# A nanobody against a Rhabditomorpha galectin, side chain by side chain

The target is a galectin from Rhabditomorpha, possibly a single domain of the protein: MREGAIKQHYKVNDEFDLRIRCFDDQFHIYVEHRLVAKFAHYVPMNNISHVYVNGDVMLYGVSWEGKFYSVPYAADIPGNFYSGRRLFVSGLVPKGAKQFTIDFYANAELACRIKAVFPTKKVLRTSRLNDRWGPEERLGVDQEFPFKRKQTFDLLIYCSENKFEMLVNDCPFASFDHRIPANQINKLSIEGDISLLGVHLK

The starting binder is a nanobody of 116 residues: EVQLVESGGGLVQAGGSLRLFCAASGFTVSDYLIAWLRQAPGKRREWVALIVSDGNIQYADSVKDRFTISRDNAKNTVSLQMNSLKPEDTAIYFCARTDSKRGMLWGQGTQVTVSS

Computed backbone of the complex, before any changes:
């Protein structure tokens, strides 16, 4: 009996990401961001009250996500987004998605906008300072668009001294030179065609 | 002019070792996230190892404990020590950095072939 590709990626002491999303008619199970299984409901969803994890695994984190994060989403960044901090955003791109944005503000100034545009497969990055849009930065011609409709993603934005470093699903894909000191960035906004599954600032 | 040039690829028997080098010009490697990626024939490009500008390192699970990324600021290079090589490590290996205008800046790649 052959095991699936997912089992072949895991060894003793390996870490992995498991996500279960509940739809009206079924569960979708994602392992390492990929849909690996669908499981029809055999009981009404309202009767499900507990999650149990058994077996030879060590739990490093369990979170209940889902509709806890409304979109548009807005939040203060306690202590501002100074060098060394990182923002972790997890989401699901819905079927038919057109675009979404992730914005960092320093008060009224838009320090950085990251805009994913699905029809053109572009990730645009820019600023708006003193009511003027800054230069727009794009993926290169060889750069694959990192988001896919109907898939989850994990976006990591690492704030360094001179730039943001950006990873999608642990794969680096872009940077953005600071156009205003990052230690002035105090707000986060997320809008558009995204089911927001988690937002964590560290 | 910004460039990344990979070297050190070649043919090696399974279980052997190779060390790849990424020489950077036109920028300082410690100011950027530098990554090694690889592409096997008929497969998508996958990341292997990365070092963030602040020195934090991450590895793909498939190479963890066998590969070691390091950065030499004096020589402006990033290297990948590959030990215990397997035939499935056969690929073109690319060095890349993040780029504010282009997303990613790639080298030309160096071929690694692991014979069984």
């Amino acid at each position: 009996m052959r095991e699936g590709a997912i089992k072949q990626h895991y060894k003793v002491n390996d870490e992995f990401d498991l996500r279960i999303r509940c739809f009206d008619d079924q569960f979708h199970i994602y392992v390492e961001h990929r849909l690996v299984a669908k499981f029809a409901h055999y009981v009404p969803m309202n009767n499900i009250s507990h999650v149990y994890v058994n077996g030879d695994v060590m739990l490093y984190g369990v979170s209940w996500e889902g509709k806890f994060y409304s979109v548009p989403y807005a939040a203060d960044i306690p202590g501002n987004f100074y060098s060394g901090r990182r923002l972790f955003v997890s989401g699901l791109v819905p079927k038919g998605a057109k675009q979404f944005t992730i914005d960092f503000y320093a008060n009224a100034e838009l320090a950085c906008r990251i805009k994913a545009v699905f029809p053109t497969k572009k990730v645009l990055r820019t600023s708006r300072l003193n009511d003027r849009w800054g230069p727009e930065e794009r993926l290169g011609v060889d750069q694959e668009f990192p988001f896919k409709r109907k898939q989850t993603f994990d976006l990591l934005i690492y704030c360094s001294e001179n730039k943001f470093e950006m990873l999608v699903n642990d794969c680096p894909f872009a940077s953005f030179d600071h156009r205003i000191p990052a230690n002035q960035i105090n707000k986060l906004s997320i809008e558009g065609d995204i089911s927001l599954l988690g937002v964590h600032l560290k | 002019e910004v460039q990344l040039v990979e070297s050190g690829g070649g043919l090696v028997q399974a279980g052997g070792s190779l060390r790849l080098f990424c020489a950077a010009s036109g920028f300082t490697v410690s100011d950027y996230l530098i990554a090694w990626l690889r592409q096997a024939p008929g497969k998508r490009r996958e990341w292997v190892a990365l070092i963030v500008s602040d020195g934090n390192i991450q590895y793909a699970d498939s190479v963890k404990d066998r590969f070691t990324i390091s950065r030499d600021n004096a020589k402006n290079t990033v290297s990948l020590q590959m030990n215990s090589l397997k035939p499935e490590d056969t690929a073109i290996y690319f060095c890349a950095r993040t780029d504010s205008k282009r997303g990613m800046l790639w080298g030309q790649g160096t071929q690694v072939t692991v014979s069984s």

The site is mostly β-strand. Its strands present a hydrophobic stretch of Leu156, Tyr158, Leu167, Pro172, Phe173 and Ala174, among polar residues such as Arg125, Lys163, Glu165 and Ser175. A target loop carrying Gly140, Gln143 and Glu144 borders it. Numbering is sequential along each chain, so nanobody positions do not follow an antibody numbering scheme.

All structures and binding outcomes here come from computation, and none has been measured. Each mutant is built on the best design so far and compared with it.

## CDR1 and the target's Lys163

The first mutant, D31E, is predicted to be neutral. The binder's Asp31 makes a backbone hydrogen bond to the target's Lys163, and Glu31 keeps it, as one would expect when only the side chain lengthens. Elsewhere, the binder's Asp54 loses its hydrogen bond to the target's Tyr158, at no evident net cost. The starting design stays.

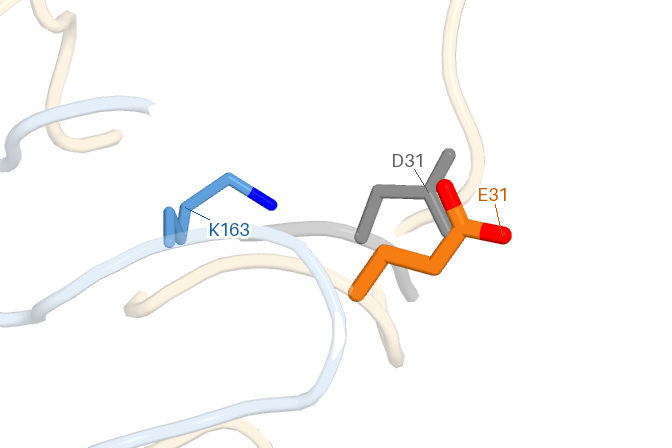
D31E beside the target's Lys163, with the old side chain in gray, the new one in orange and target residues in blue. Here and below, any dashes link polar atoms that lie close in one sampled model; the discussion ignores those that don't recur across predictions.

Y32L/D99Y, pairing a CDR1 mutation with one in CDR3, is predicted to be deleterious. The binder's Tyr32 rests against the target's Lys163, while Asp99 only grazes the target's Arg125, Ala174 and Ser175. The mutant cannot be placed reliably on the target. Losing an aromatic face beside the lysine could matter, as could adding bulk at 99, but the pair does not separate these effects. Neither mutation is kept.

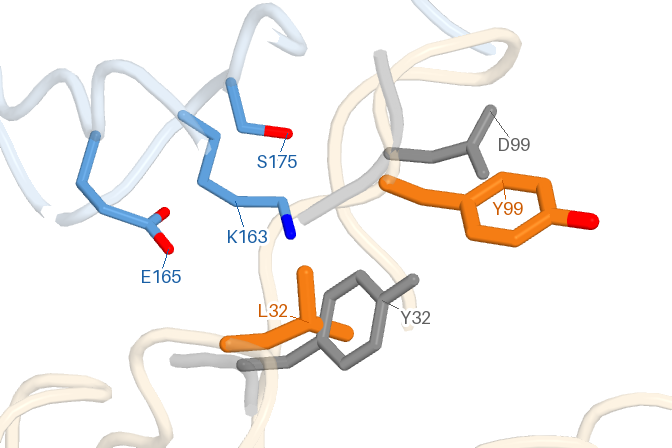
Y32L/D99Y with the target's Lys163, Glu165 and Ser175.

## CDR3, between the strands and the Gly140 loop

For G103W, the predicted effect is deleterious. The binder's Gly103 lies close to the target's Arg125, the loop around Leu139 and Gln143, and the strand from Phe173 to Ser175, touching them only lightly. Such light contact could mean either spare room or a gap too narrow for a side chain. With tryptophan there, no dependable binding arrangement emerges, which suggests a narrow gap. Glycine stays.

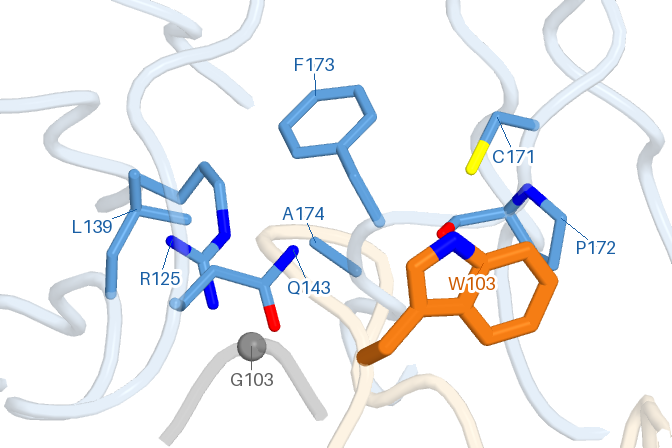
G103W laid onto the earlier design's pose, among target residues including Arg125, Leu139, Gln143 and Phe173.

M104L is predicted to be beneficial. The binder's Met104 sits against the target's Gln143, Pro172 and Phe173 and forms a backbone hydrogen bond to Gln143. Leu104 retains only the side-on contact with Gln143, so the contacts do not explain the gain. Leucine is similarly hydrophobic but less flexible, and may cost less to hold in place. This becomes the best design so far.

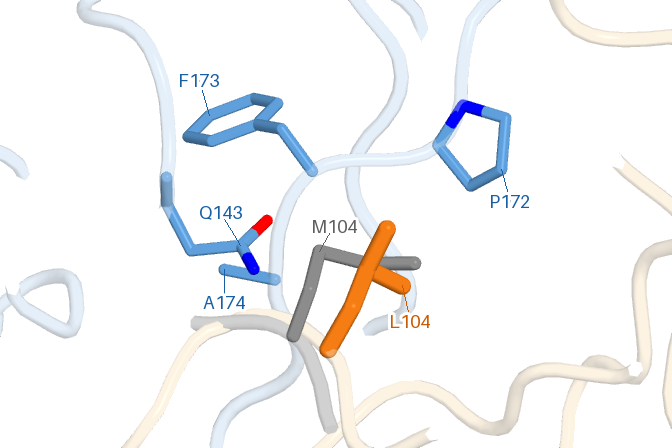
M104L with the target's Gln143, Pro172, Phe173 and Ala174.

Combining a CDR2 mutation with another at 104, V52L/L104I comes out neutral in the prediction. Val52 leans on the target's Tyr158, whereas Leu52 finds no consistent partner. Ile104 trades leucine's contact with Gln143 for the target's Pro172 and Phe173. Both swaps may be harmless, or one may offset the other. Val52 and Leu104 are retained.

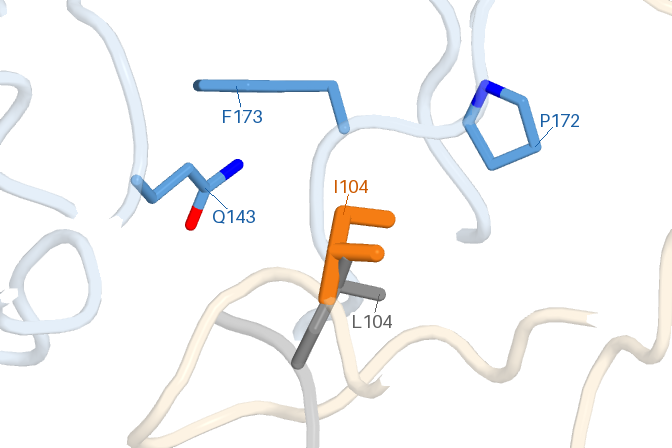
The L104I mutation of V52L/L104I, with the target's Gln143, Pro172 and Phe173.

The prediction for S100H is deleterious. The binder's Ser100 hydrogen-bonds through its backbone to the target's Arg125 and Ser175. His100 preserves those bonds and also reaches the target's Glu137. Over in CDR2, however, Asp54 loses both its hydrogen bond and its close fit with the target's Tyr158. Accommodating the ring may shift the whole nanobody, so that a local gain costs contact elsewhere. Serine stays.

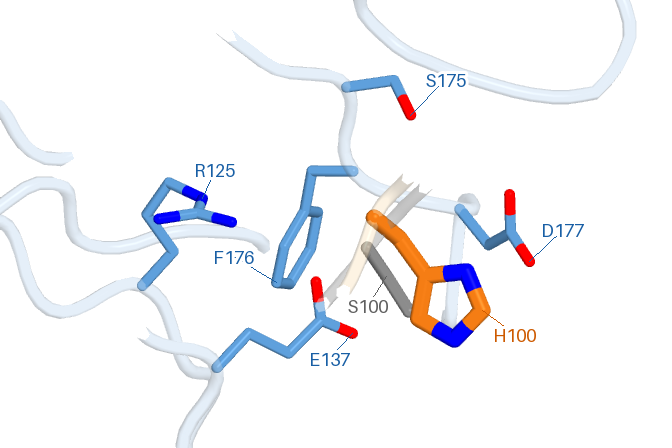
S100H with the target's Arg125, Glu137, Ser175, Phe176 and Asp177.

R102Y/L104P is predicted to be deleterious. Before the change, the binder's Arg102 pairs backbone to backbone with the target's Gly140, and Leu104 lies against Gln143. Afterwards the model cannot settle on a binding position. Proline restricts the backbone and lacks an amide hydrogen, so it could distort the loop, though the tyrosine may also be responsible. Both are set aside.

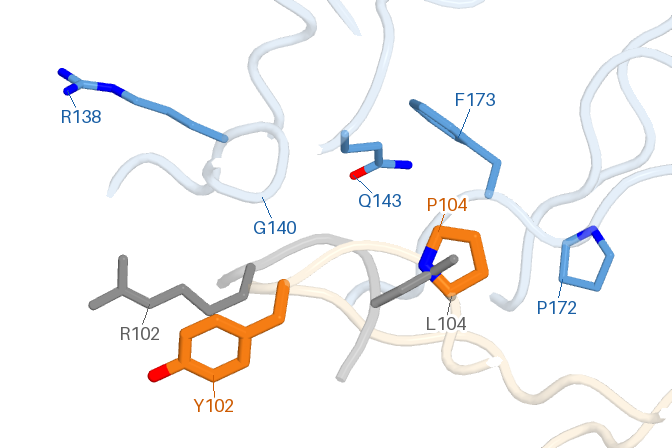
R102Y/L104P with the target's Arg138, Gly140, Gln143, Pro172 and Phe173.

With S100L, the predicted effect is strongly deleterious. Ser100's backbone bonds to the target's Arg125 and Ser175 can no longer be traced, because the mutant has no reliable placement. Leucine brings a branched, nonpolar group into polar surroundings. Taken with histidine, this suggests that the position suits a small residue and copes especially badly with hydrophobic bulk. Ser100 remains.

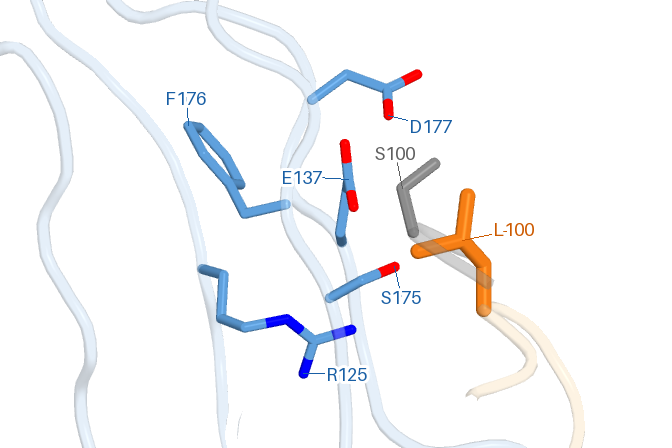
S100L among the target's Arg125, Glu137, Ser175, Phe176 and Asp177.

L104W is predicted to be highly deleterious. Leu104 fits against the target's Gln143, but with Trp104 the position of the nanobody becomes uncertain. The rigid double ring is probably too broad for a space that accepts aliphatic chains, and leucine is kept.

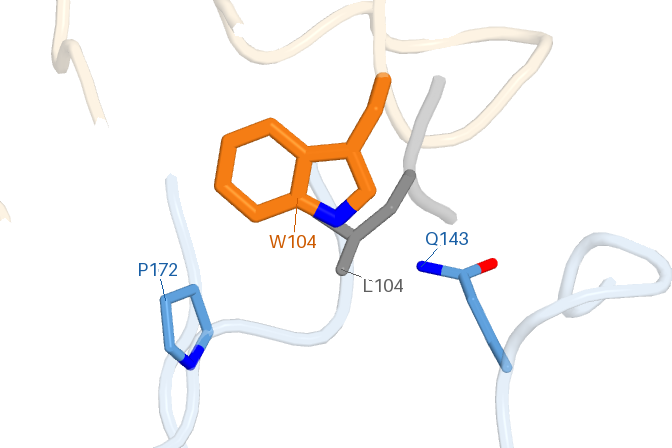
L104W beside the target's Gln143 and Pro172.

Next comes G103M, predicted to be strongly deleterious. In the best design so far, Gly103 brushes the target's Gly140, Gln143, Phe173 and Ala174. Methionine yields no credible complex, so even a flexible side chain seems unable to find room between the target's loop and strand. It is not adopted.

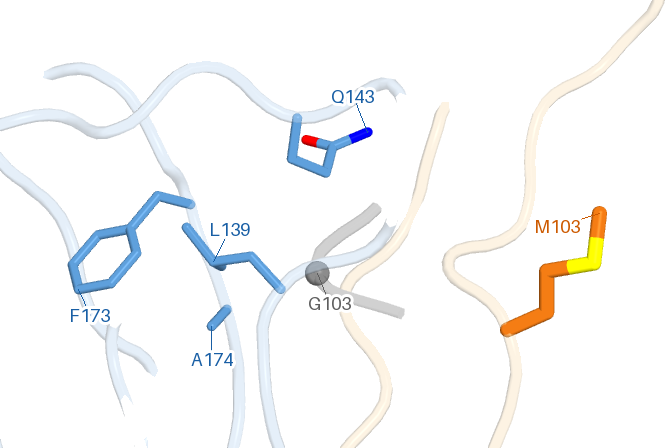
G103M laid onto the earlier design's pose, with the target's Leu139, Gln143, Phe173 and Ala174.

The prediction for G103S is deleterious. Serine adds little volume where glycine skims the target's Gly140 and Phe173, yet the binding arrangement again becomes unreliable. Either the gap is extremely tight, or CDR3 needs backbone angles that glycine adopts most easily. Gly103 stays.

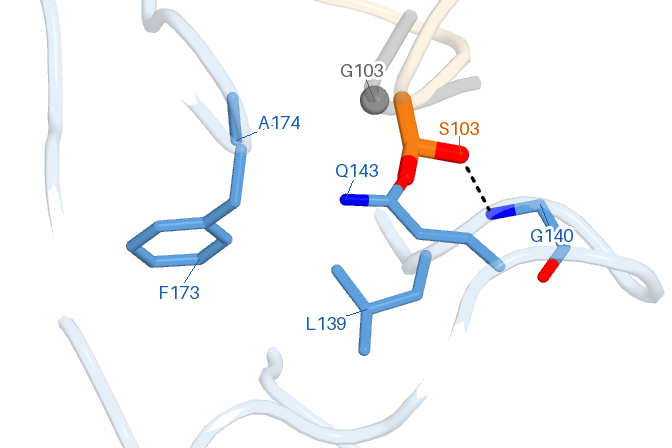
G103S with the target's Leu139, Gly140, Gln143, Phe173 and Ala174.

G103Y is predicted to be severely deleterious. It puts an aromatic ring where glycine passes close to the target's Gln143 and Ala174, and no trustworthy placement results. The penalty does not simply track size, since tryptophan's is milder, albeit on an earlier design. What these substitutions share is that none matches glycine, which is retained.

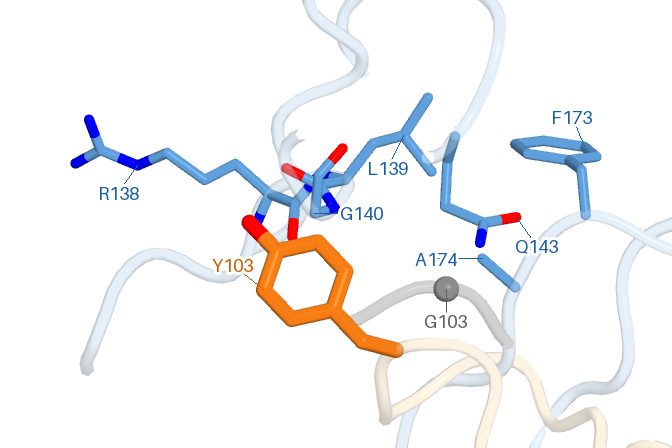
G103Y laid onto the earlier design's pose, with the target's Arg138, Leu139, Gly140, Gln143, Phe173 and Ala174.

For L104F, the predicted effect is strongly deleterious. Replacing the leucine beside the target's Gln143 with phenylalanine leaves the complex poorly defined. Alongside tryptophan, this suggests that hydrophobicity alone is not enough at 104 and that a flat ring is a poor shape for the space. M104L remains the only mutation carried forward.

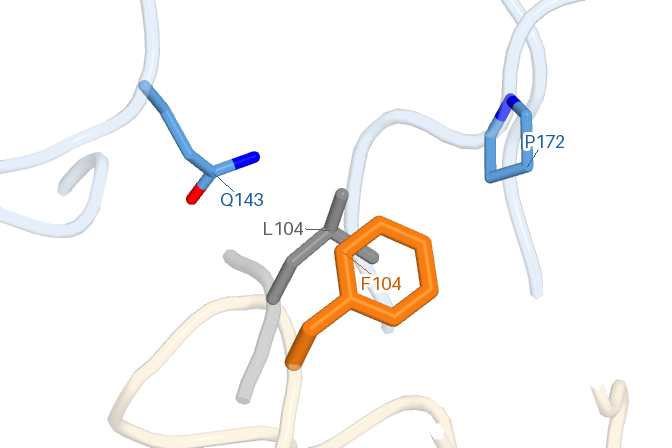
L104F beside the target's Gln143 and Pro172.

## CDR2 and the surface around Tyr158

N56T is predicted to be beneficial. The binder's Asn56 hydrogen-bonds to the target's Tyr158 in the starting design, but in the best design so far it only grazes Tyr158 and Arg86. Thr56 does the same, so the contacts offer no explanation. Threonine's β-branched side chain might steady the local backbone. N56T joins M104L in the best design so far.

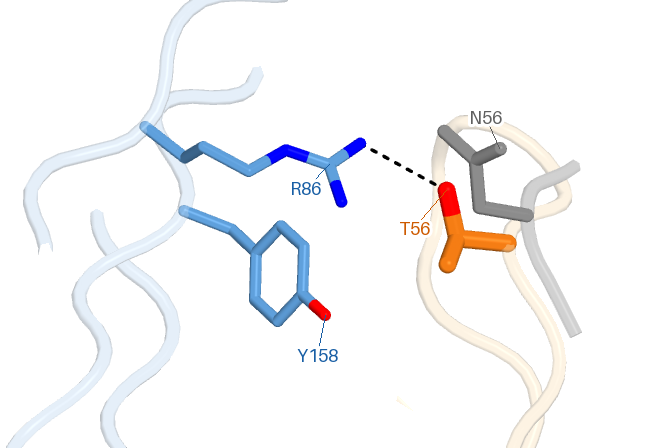
N56T near the target's Arg86 and Tyr158.

V52F/R102T is predicted to be strongly beneficial. Where Val52 reaches only the target's Tyr158, Phe52 spreads across Leu156, Tyr158 and Leu167, a hydrophobic surface well suited to an aromatic ring. In CDR3, Thr102 keeps the backbone hydrogen bond that Arg102 makes to the target's Gly140.

Other contacts shift too. The binder's Ser53 gains a hydrogen bond to the target's Tyr158, Leu33 closes on Leu167 and Thr98 settles against Glu165, while Trp47 loses touch with Pro172. The ring is a tempting explanation, especially as leucine at 52 makes no lasting contact. Neither mutation is tested alone, however, so the credit belongs to the pair. Both are kept.

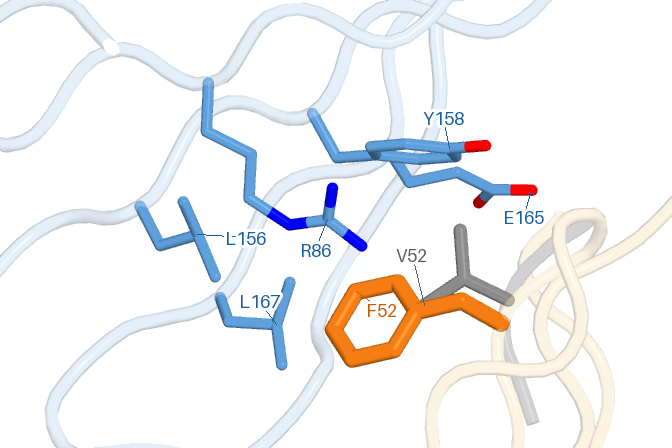
The V52F mutation of V52F/R102T, with the target's Arg86, Leu156, Tyr158, Glu165 and Leu167.

## The whole interface

The best design overall carries V52F/N56T/R102T/M104L. It is predicted to bind far better than the start, and its interface is modelled with confidence.

Its sequence is: EVQLVESGGGLVQAGGSLRLFCAASGFTVSDYLIAWLRQAPGKRREWVALIFSDGTIQYADSVKDRFTISRDNAKNTVSLQMNSLKPEDTAIYFCARTDSKTGLLWGQGTQVTVSS

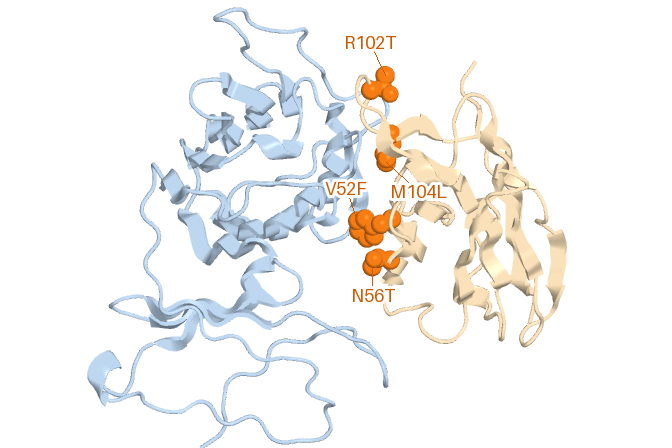
The final complex, with the target in pale blue, the binder in pale orange and the side chains that differ from the start as orange spheres.

## What this galectin wants from a binder

The predictions favor hydrophobic cover over the target's Leu156, Tyr158, Leu167 and Pro172, supplied by the binder's Phe52, Leu33 and Leu50. Framework Trp47 extends the contact to the target's Asp170 and Cys171, and Tyr32 lies against Lys163.

Polar contacts surround this patch. The binder's Ser53 and Thr98 hydrogen-bond to the target's Tyr158 and Glu165, respectively, while its Asp54 and Arg44 form salt bridges with Arg86 and Glu144. Threonine is favored over asparagine at 56. Like charges remain close where the binder's Arg44 approaches Lys148 and its Asp61 meets Glu15, though neither position is varied here.

Much of the remaining interface runs through the binder's backbone, from position 31 to Lys163, 33 to Glu165, 100 to Arg125 and Ser175, 102 to Gly140 and, in the final model, 104 to Gln143. For CDR3, the predictions favor a compact loop, with a small serine at 100, glycine at 103 and an aliphatic residue, preferably leucine, at 104. Threonine at 102 works in company with Phe52. The predictions argue against bulk at 100, any side chain at 103 and aromatic rings at 104.